# Design review: a minibinder for an Actinomyces NT5C-type 5' nucleotidase

The target is an NT5C-type 5' nucleotidase from Actinomyces, possibly a single domain of it. The site comprises a strand, a neighbouring helix and nearby loops.

Target sequence: MNPTILTTTFPQSLITPRGSGHAIIDIDLDGVCADYITAMRAICAKKFNIPEDSIPEPDTYNLADAKGWPIRDSKTFLQIHTKAVADHLYRKIPIFPGTKEAFNYLSDGGFHIRIATHRLISSGLHQIVVSDTAAWLEEHHLPYMSLCFVGPKDTLDANLHIEDSPSVASDLVRAHQQTVLMDRTYNRSITGVPRVHSWDELTRAIELHLNEARTASLT

Starting minibinder, 69 residues: MEEITKEEFEELFETSDVLAVIITPPDPDEDISEYLGVDMPLKGASVMKVTSPDGDLFKISDGRYFIRR

At the outset, binder Val21 and Ile23 pair through their backbones with target Phe149 and Leu147, while the binder's first helix meets target His126 and Gln127. All structures and binding outcomes here come from computation rather than experiment. Each mutant is built on and compared with the parent, the best design so far.

## 1. Glu14Gln/Leu19Tyr/Ile23Gln/Glu30Asp

Predicted affinity decreases sharply with Glu14Gln/Leu19Tyr/Ile23Gln/Glu30Asp, and the mutant cannot be placed reliably on the target. In the parent, helix residue Glu14 hydrogen-bonds to the backbone of target His126 and Gln127, and strand residue Ile23 rests against target Val130 and Leu147. Binder positions 19 and 30 make little or no contact. Losing the charge at 14 or putting a polar group at 23 could be costly, but the effects cannot be separated.

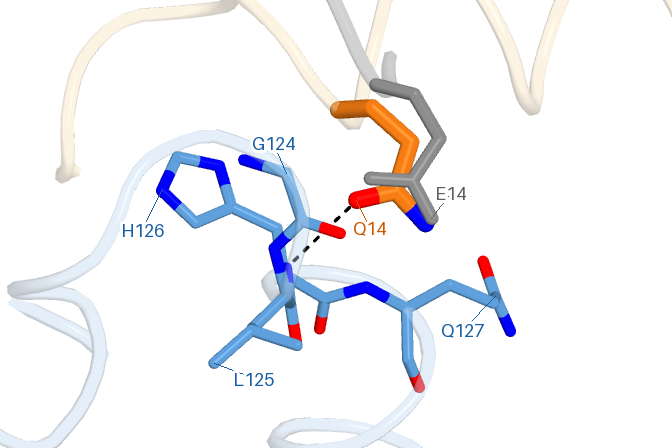
Glu14Gln beside target Gly124, Leu125, His126 and Gln127, with the old side chain gray, the new one orange and target residues blue. The close-ups each come from a single predicted structure, whose polar contacts are dashed; the description keeps to bonds found in a majority of the models.

## 2. Pro25Lys

Pro25Lys makes the modelled interaction stronger. The proline, in the loop after the binder's first strand, simply leans on target Tyr144. Lysine keeps that contact and adds a salt bridge to target Glu138 and a backbone hydrogen bond with target Met145. Both its charge and its backbone NH, which proline lacks, plausibly help, although binder Glu10 and Glu14 each give up a hydrogen bond to target Gln127. This mutant becomes the parent.

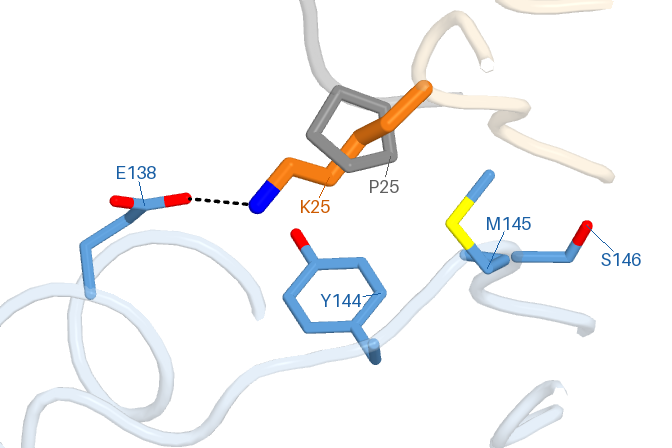
Pro25Lys with target Glu138, Tyr144, Met145 and Ser146.

## 3. Glu10His

With Glu10His, predicted affinity is essentially unchanged. Glu10, on the binder's first helix, only grazes target Gln127 in this parent. Histidine sits against it more fully, while binder Val21 loses contact with target Val130. These shifts may cancel or simply matter little, and the parent stays.

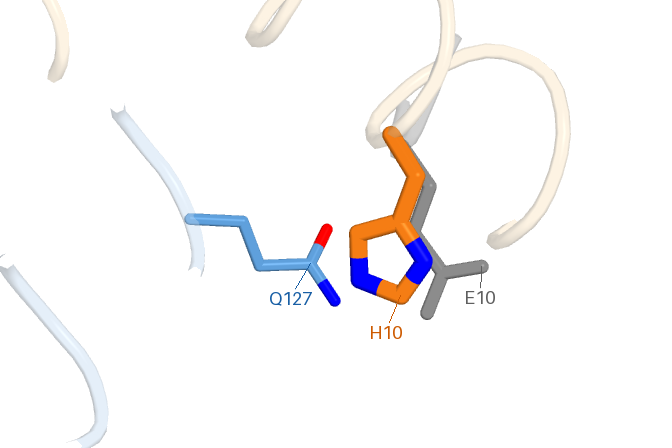
Glu10His next to target Gln127.

## 4. Ala20Met/Asp29Gly

The modelled interaction gets stronger with Ala20Met/Asp29Gly. On the binder's pairing strand, alanine hardly reaches target Phe149 and Val150, whereas the longer methionine settles against Val150. Loop position 29 has no lasting target contact before or after. The added hydrophobic contact is the likelier explanation, though neither mutation is tested alone. Both are carried forward.

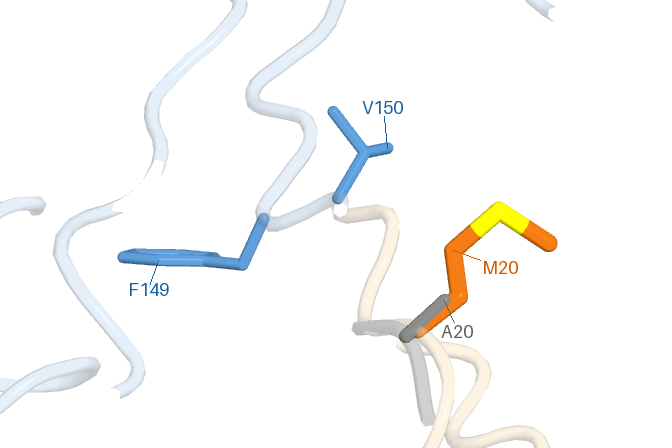
Ala20Met near target Phe149 and Val150.

## 5. Glu10Ile/Glu14Ser

Glu10Ile/Glu14Ser leaves the modelled interaction much weaker, with no trustworthy binding arrangement. In the current parent, Glu10 touches target Gln127, and Glu14 hydrogen-bonds to the backbone of target Leu125, His126 and Gln127. That stretch begins a helix, where free NH groups typically welcome a carboxylate. Serine is neutral and probably too short to substitute, although the isoleucine may share the blame.

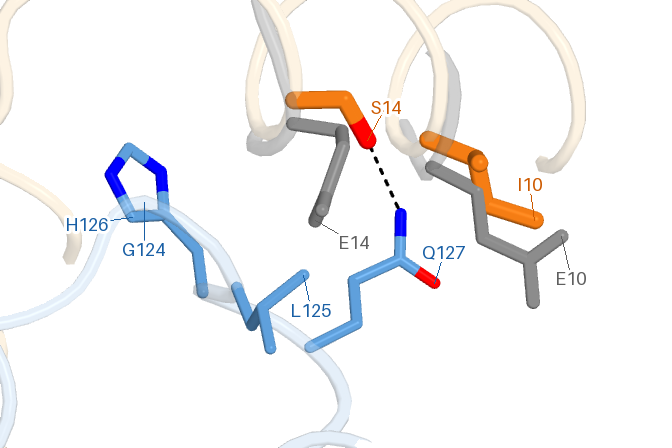
Glu14Ser and Glu10Ile with target Gly124, Leu125, His126 and Gln127.

## 6. Leu19Trp/Met20Phe

For Leu19Trp/Met20Phe, predicted affinity decreases. Tryptophan, like leucine, merely brushes target Phe149, and phenylalanine meets target Val150 as methionine does. Binder Thr24 gains a hydrogen bond to target Ser146, but binder Glu14 loses its hold on target Gly124 and Leu125. The bulkier strand may nudge the binder out of its best position without gaining useful packing.

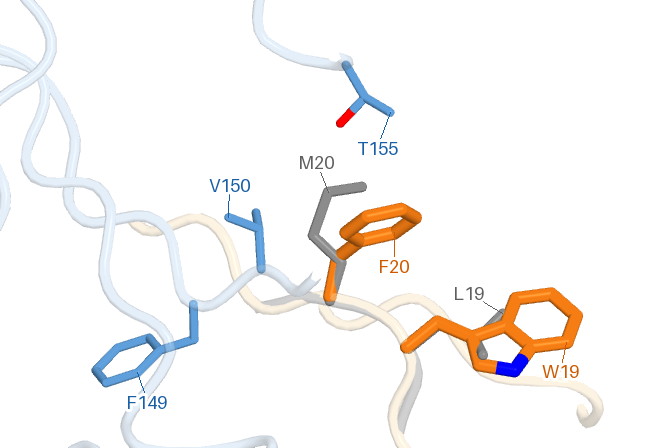
Met20Phe and Leu19Trp near target Phe149, Val150 and Thr155.

## 7. Asp27Ala/Asp31Pro

Asp27Ala/Asp31Pro weakens the modelled interaction. Both positions lie in the loop after the binder's pairing strand. Alanine packs against target Met145, which the aspartate only skims, and position 31 remains off the interface. Binder Glu14 also loses its packing against target Leu125. A changed loop shape or the removal of negative charge could be responsible, but the contacts do not settle it.

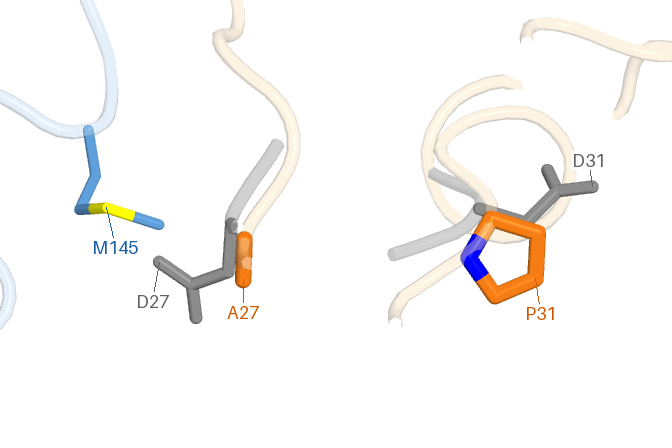
Asp27Ala and Asp31Pro with target Met145.

## 8. Glu30Asp

Predicted affinity decreases with Glu30Asp. The mutation keeps the charge and shortens a binder loop side chain by one methylene. Neither residue touches the target consistently, so the contacts leave the loss unexplained.

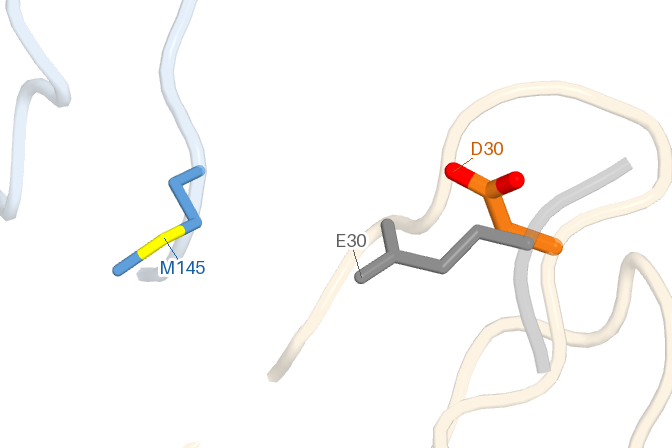
Glu30Asp with target Met145.

## 9. Lys43Pro

Lys43Pro leaves the modelled interaction about as strong as before. This binder loop position makes no persistent target contact with either residue, and it appears to tolerate both the lost charge and the stiffer backbone. The mutation is not kept.

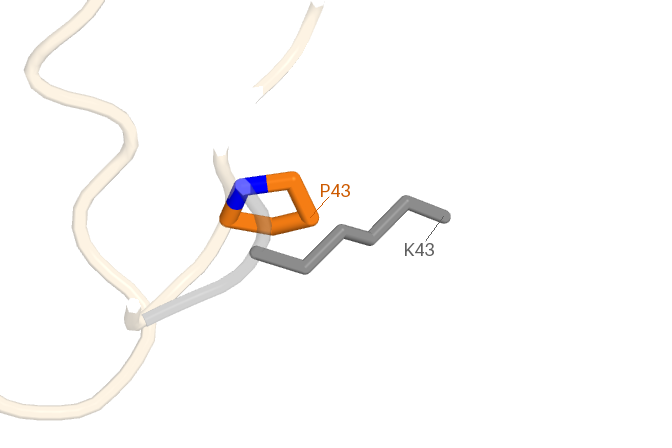
Lys43Pro, with no target residue close enough to be drawn.

## 10. Glu14His/Ile23Ser

With Glu14His/Ile23Ser, predicted affinity decreases steeply, and no dependable complex emerges. Histidine lacks the carboxylate that engages the target backbone from Leu125 to Gln127. Serine takes away the hydrophobic bulk that lies against target Leu147 and is less inclined to form a strand. The helix and strand contacts are thus altered together, and either change might account for the result.

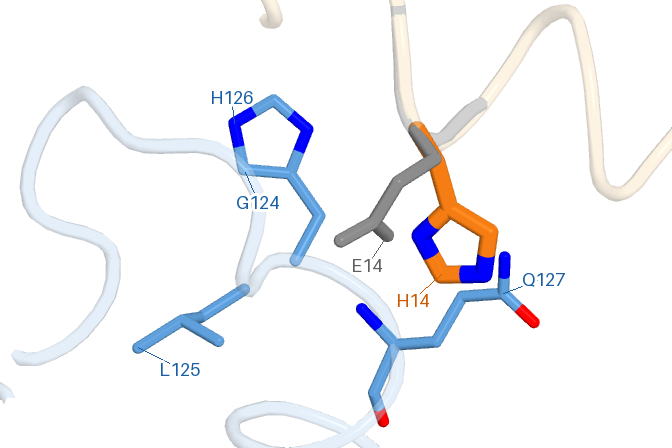
Glu14His, with the mutant laid onto the parent's pose, beside target Gly124, Leu125, His126 and Gln127.

## 11. Leu19Gly/Thr24Glu/Leu42Val/Arg68Lys

Predicted affinity increases with Leu19Gly/Thr24Glu/Leu42Val/Arg68Lys. On the binder's pairing strand, Thr24 has only a marginal reach to target Met145 and Ser146. Glutamate forms a salt bridge with target Arg18 and both hydrogen-bonds to and packs against Ser146. Position 19 stays at the fringe of target Phe149, and positions 42 and 68 stay off the interface. Binder Lys25 gains packing on target Met145, while binder Val18 leaves target Leu120.

Glu24 is the most plausible contributor, though it is not isolated. All four mutations pass into the new parent, where binder Glu30 also pairs with target Arg18.

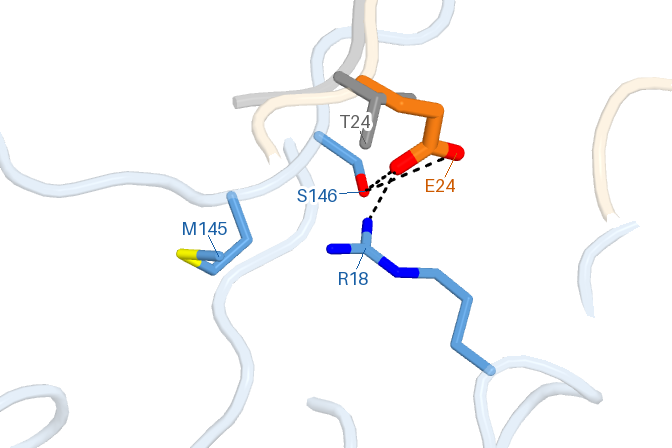
Thr24Glu with target Arg18, Met145 and Ser146.

## 12. Met20Ala/Glu24Val/Lys25Met/Ala45Leu

The modelled interaction gets far weaker with Met20Ala/Glu24Val/Lys25Met/Ala45Leu. Ala20 falls short of packing on target Val150. Val24 still touches target Ser146 but loses the hydrogen bond to it and the salt bridge to target Arg18. Met25 retains contact with target Tyr144 and Met145 but cannot pair with target Glu138, and loop position 45 stays out of contact. Since much of the packing at 24 and 25 survives, the lost charge pairs are likely causes, along with the smaller residue at 20.

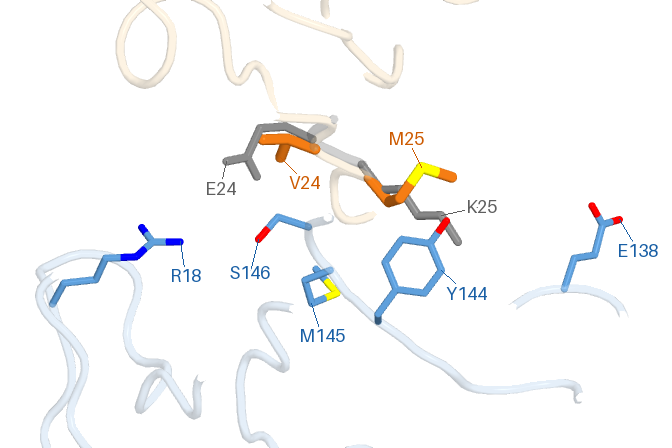
Lys25Met and Glu24Val among target Arg18, Glu138, Tyr144, Met145 and Ser146.

## 13. Glu14Asn/Val21Ile/Glu24Ser/Glu30Asp

Glu14Asn/Val21Ile/Glu24Ser/Glu30Asp brings a large decrease in predicted affinity, and the binder's placement becomes uncertain. In the parent, Val21 nestles among target Leu120, Val130 and Phe149, where isoleucine might be crowded. The other mutations shorten the glutamates that reach target Arg18 or the target backbone around His126, and they remove the charge at 14 and 24. No single mutation can be held responsible.

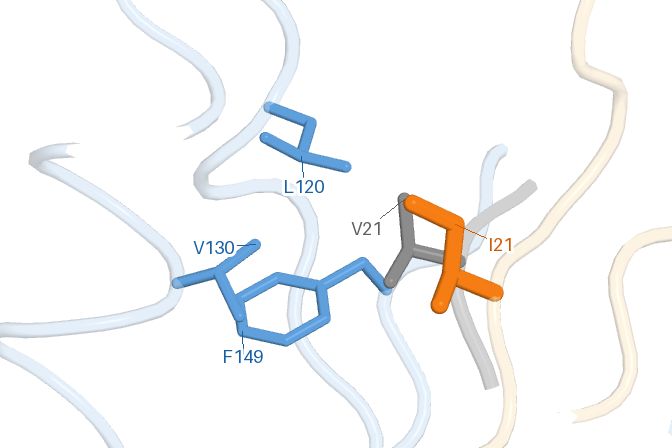
Val21Ile with target Leu120, Val130 and Phe149.

## 14. Glu10Asn/Phe13Met/Val18Ile/Asp27Gly

Glu10Asn/Phe13Met/Val18Ile/Asp27Gly makes the modelled interaction markedly weaker. Helix residue Phe13 spans target His126, Gln127 and Val130, and methionine no longer reaches Val130. Binder Glu14 also loses its hydrogen bond to the target His126 backbone, though it gains one to target Gln127. Asn10 engages Gln127 more than glutamate does, Ile18 keeps valine's contact with His126, and position 27 remains peripheral. The aromatic ring may help seat the helix, but its role is not tested alone.

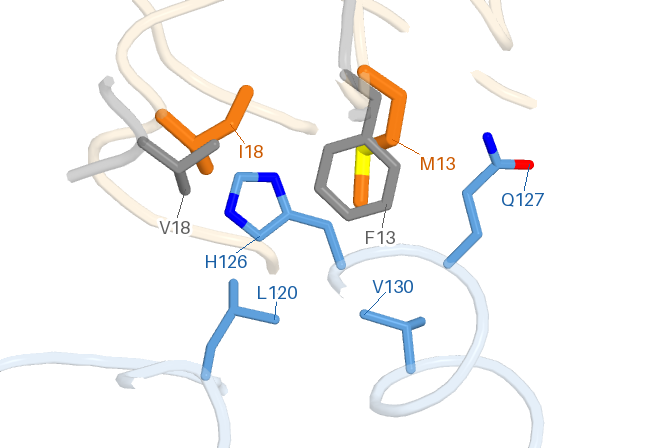
Phe13Met and Val18Ile near target Leu120, His126, Gln127 and Val130.

## 15. Glu14Gln

On its own, Glu14Gln decreases predicted affinity. Glutamate packs along target Gly124 to His126 and hydrogen-bonds to the backbone of target Leu125 to Gln127, whereas glutamine holds no stable contact. The two are almost the same size, so the charged carboxylate appears to be what suits this helix end. That reading also fits the mutants carrying serine, histidine or asparagine here.

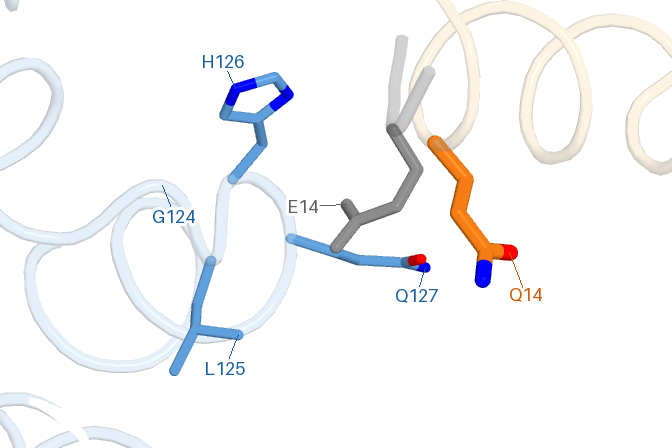
Glu14Gln with target Gly124, Leu125, His126 and Gln127.

## 16. Lys25Ala

Under Lys25Ala, the modelled interaction gets much weaker. Alanine preserves the backbone hydrogen bonds to target Arg18 and Met145 but loses the salt bridge to target Glu138 and the packing on target Tyr144. Backbone bonding alone therefore seems insufficient. Together with the proline and methionine results, this points to a need for a long, positively charged side chain.

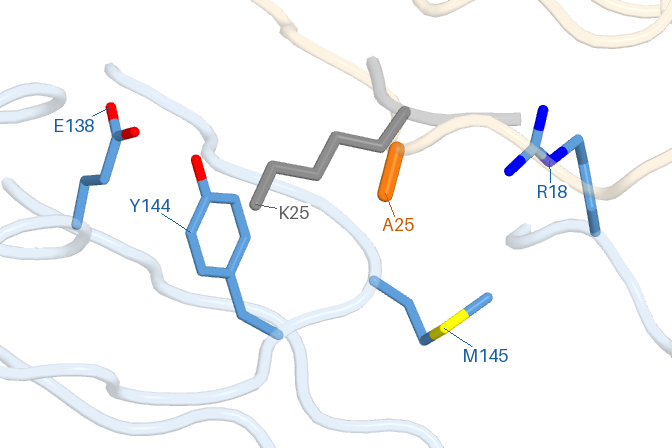
Lys25Ala with target Arg18, Glu138, Tyr144 and Met145.

## What the predictions favor for this target

The best design is mutant 11, which carries Leu19Gly/Ala20Met/Thr24Glu/Pro25Lys/Asp29Gly/Leu42Val/Arg68Lys relative to the start. Its predicted affinity is far higher than the starting design's, and its interface is modelled with confidence.

Final sequence: MEEITKEEFEELFETSDVGMVIIEKPDPGEDISEYLGVDMPVKGASVMKVTSPDGDLFKISDGRYFIKR

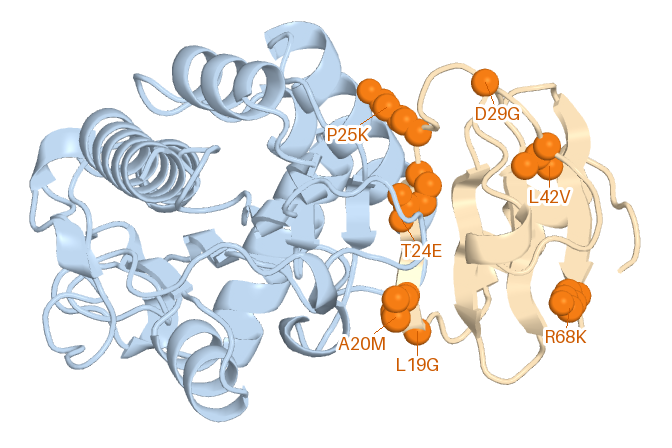
The final complex, with the target pale blue, the binder pale orange and the side chains that differ from the start as orange spheres.

The predictions favor a binder strand paired with target Leu147 and Phe149 and lined with moderately sized hydrophobic side chains. Met20 meets target Val150, Val21 meets target Leu120, Val130 and Phe149, Ile22 meets target Cys148, and Ile23 meets target Leu147. Binder Phe13, Val18 and Met48 cover the target helix around His126 and Val130.

Complementary charges flank this core. The best-supported choices, each tested by a single mutation, are lysine at binder position 25, facing target Glu138 and Tyr144, and glutamate at 14, facing the target backbone from Leu125 to Gln127. Glutamates at binder positions 24 and 30 pair with target Arg18, with binder Tyr35 packed alongside.

The predictions argue against neutralizing position 14 or 25 and against shortening Glu30. On less direct evidence, since these mutations come in groups, they also disfavor polar residues at 23, loss of the acid at 24 or the ring at 13, and paired bulky aromatics at 19 and 20.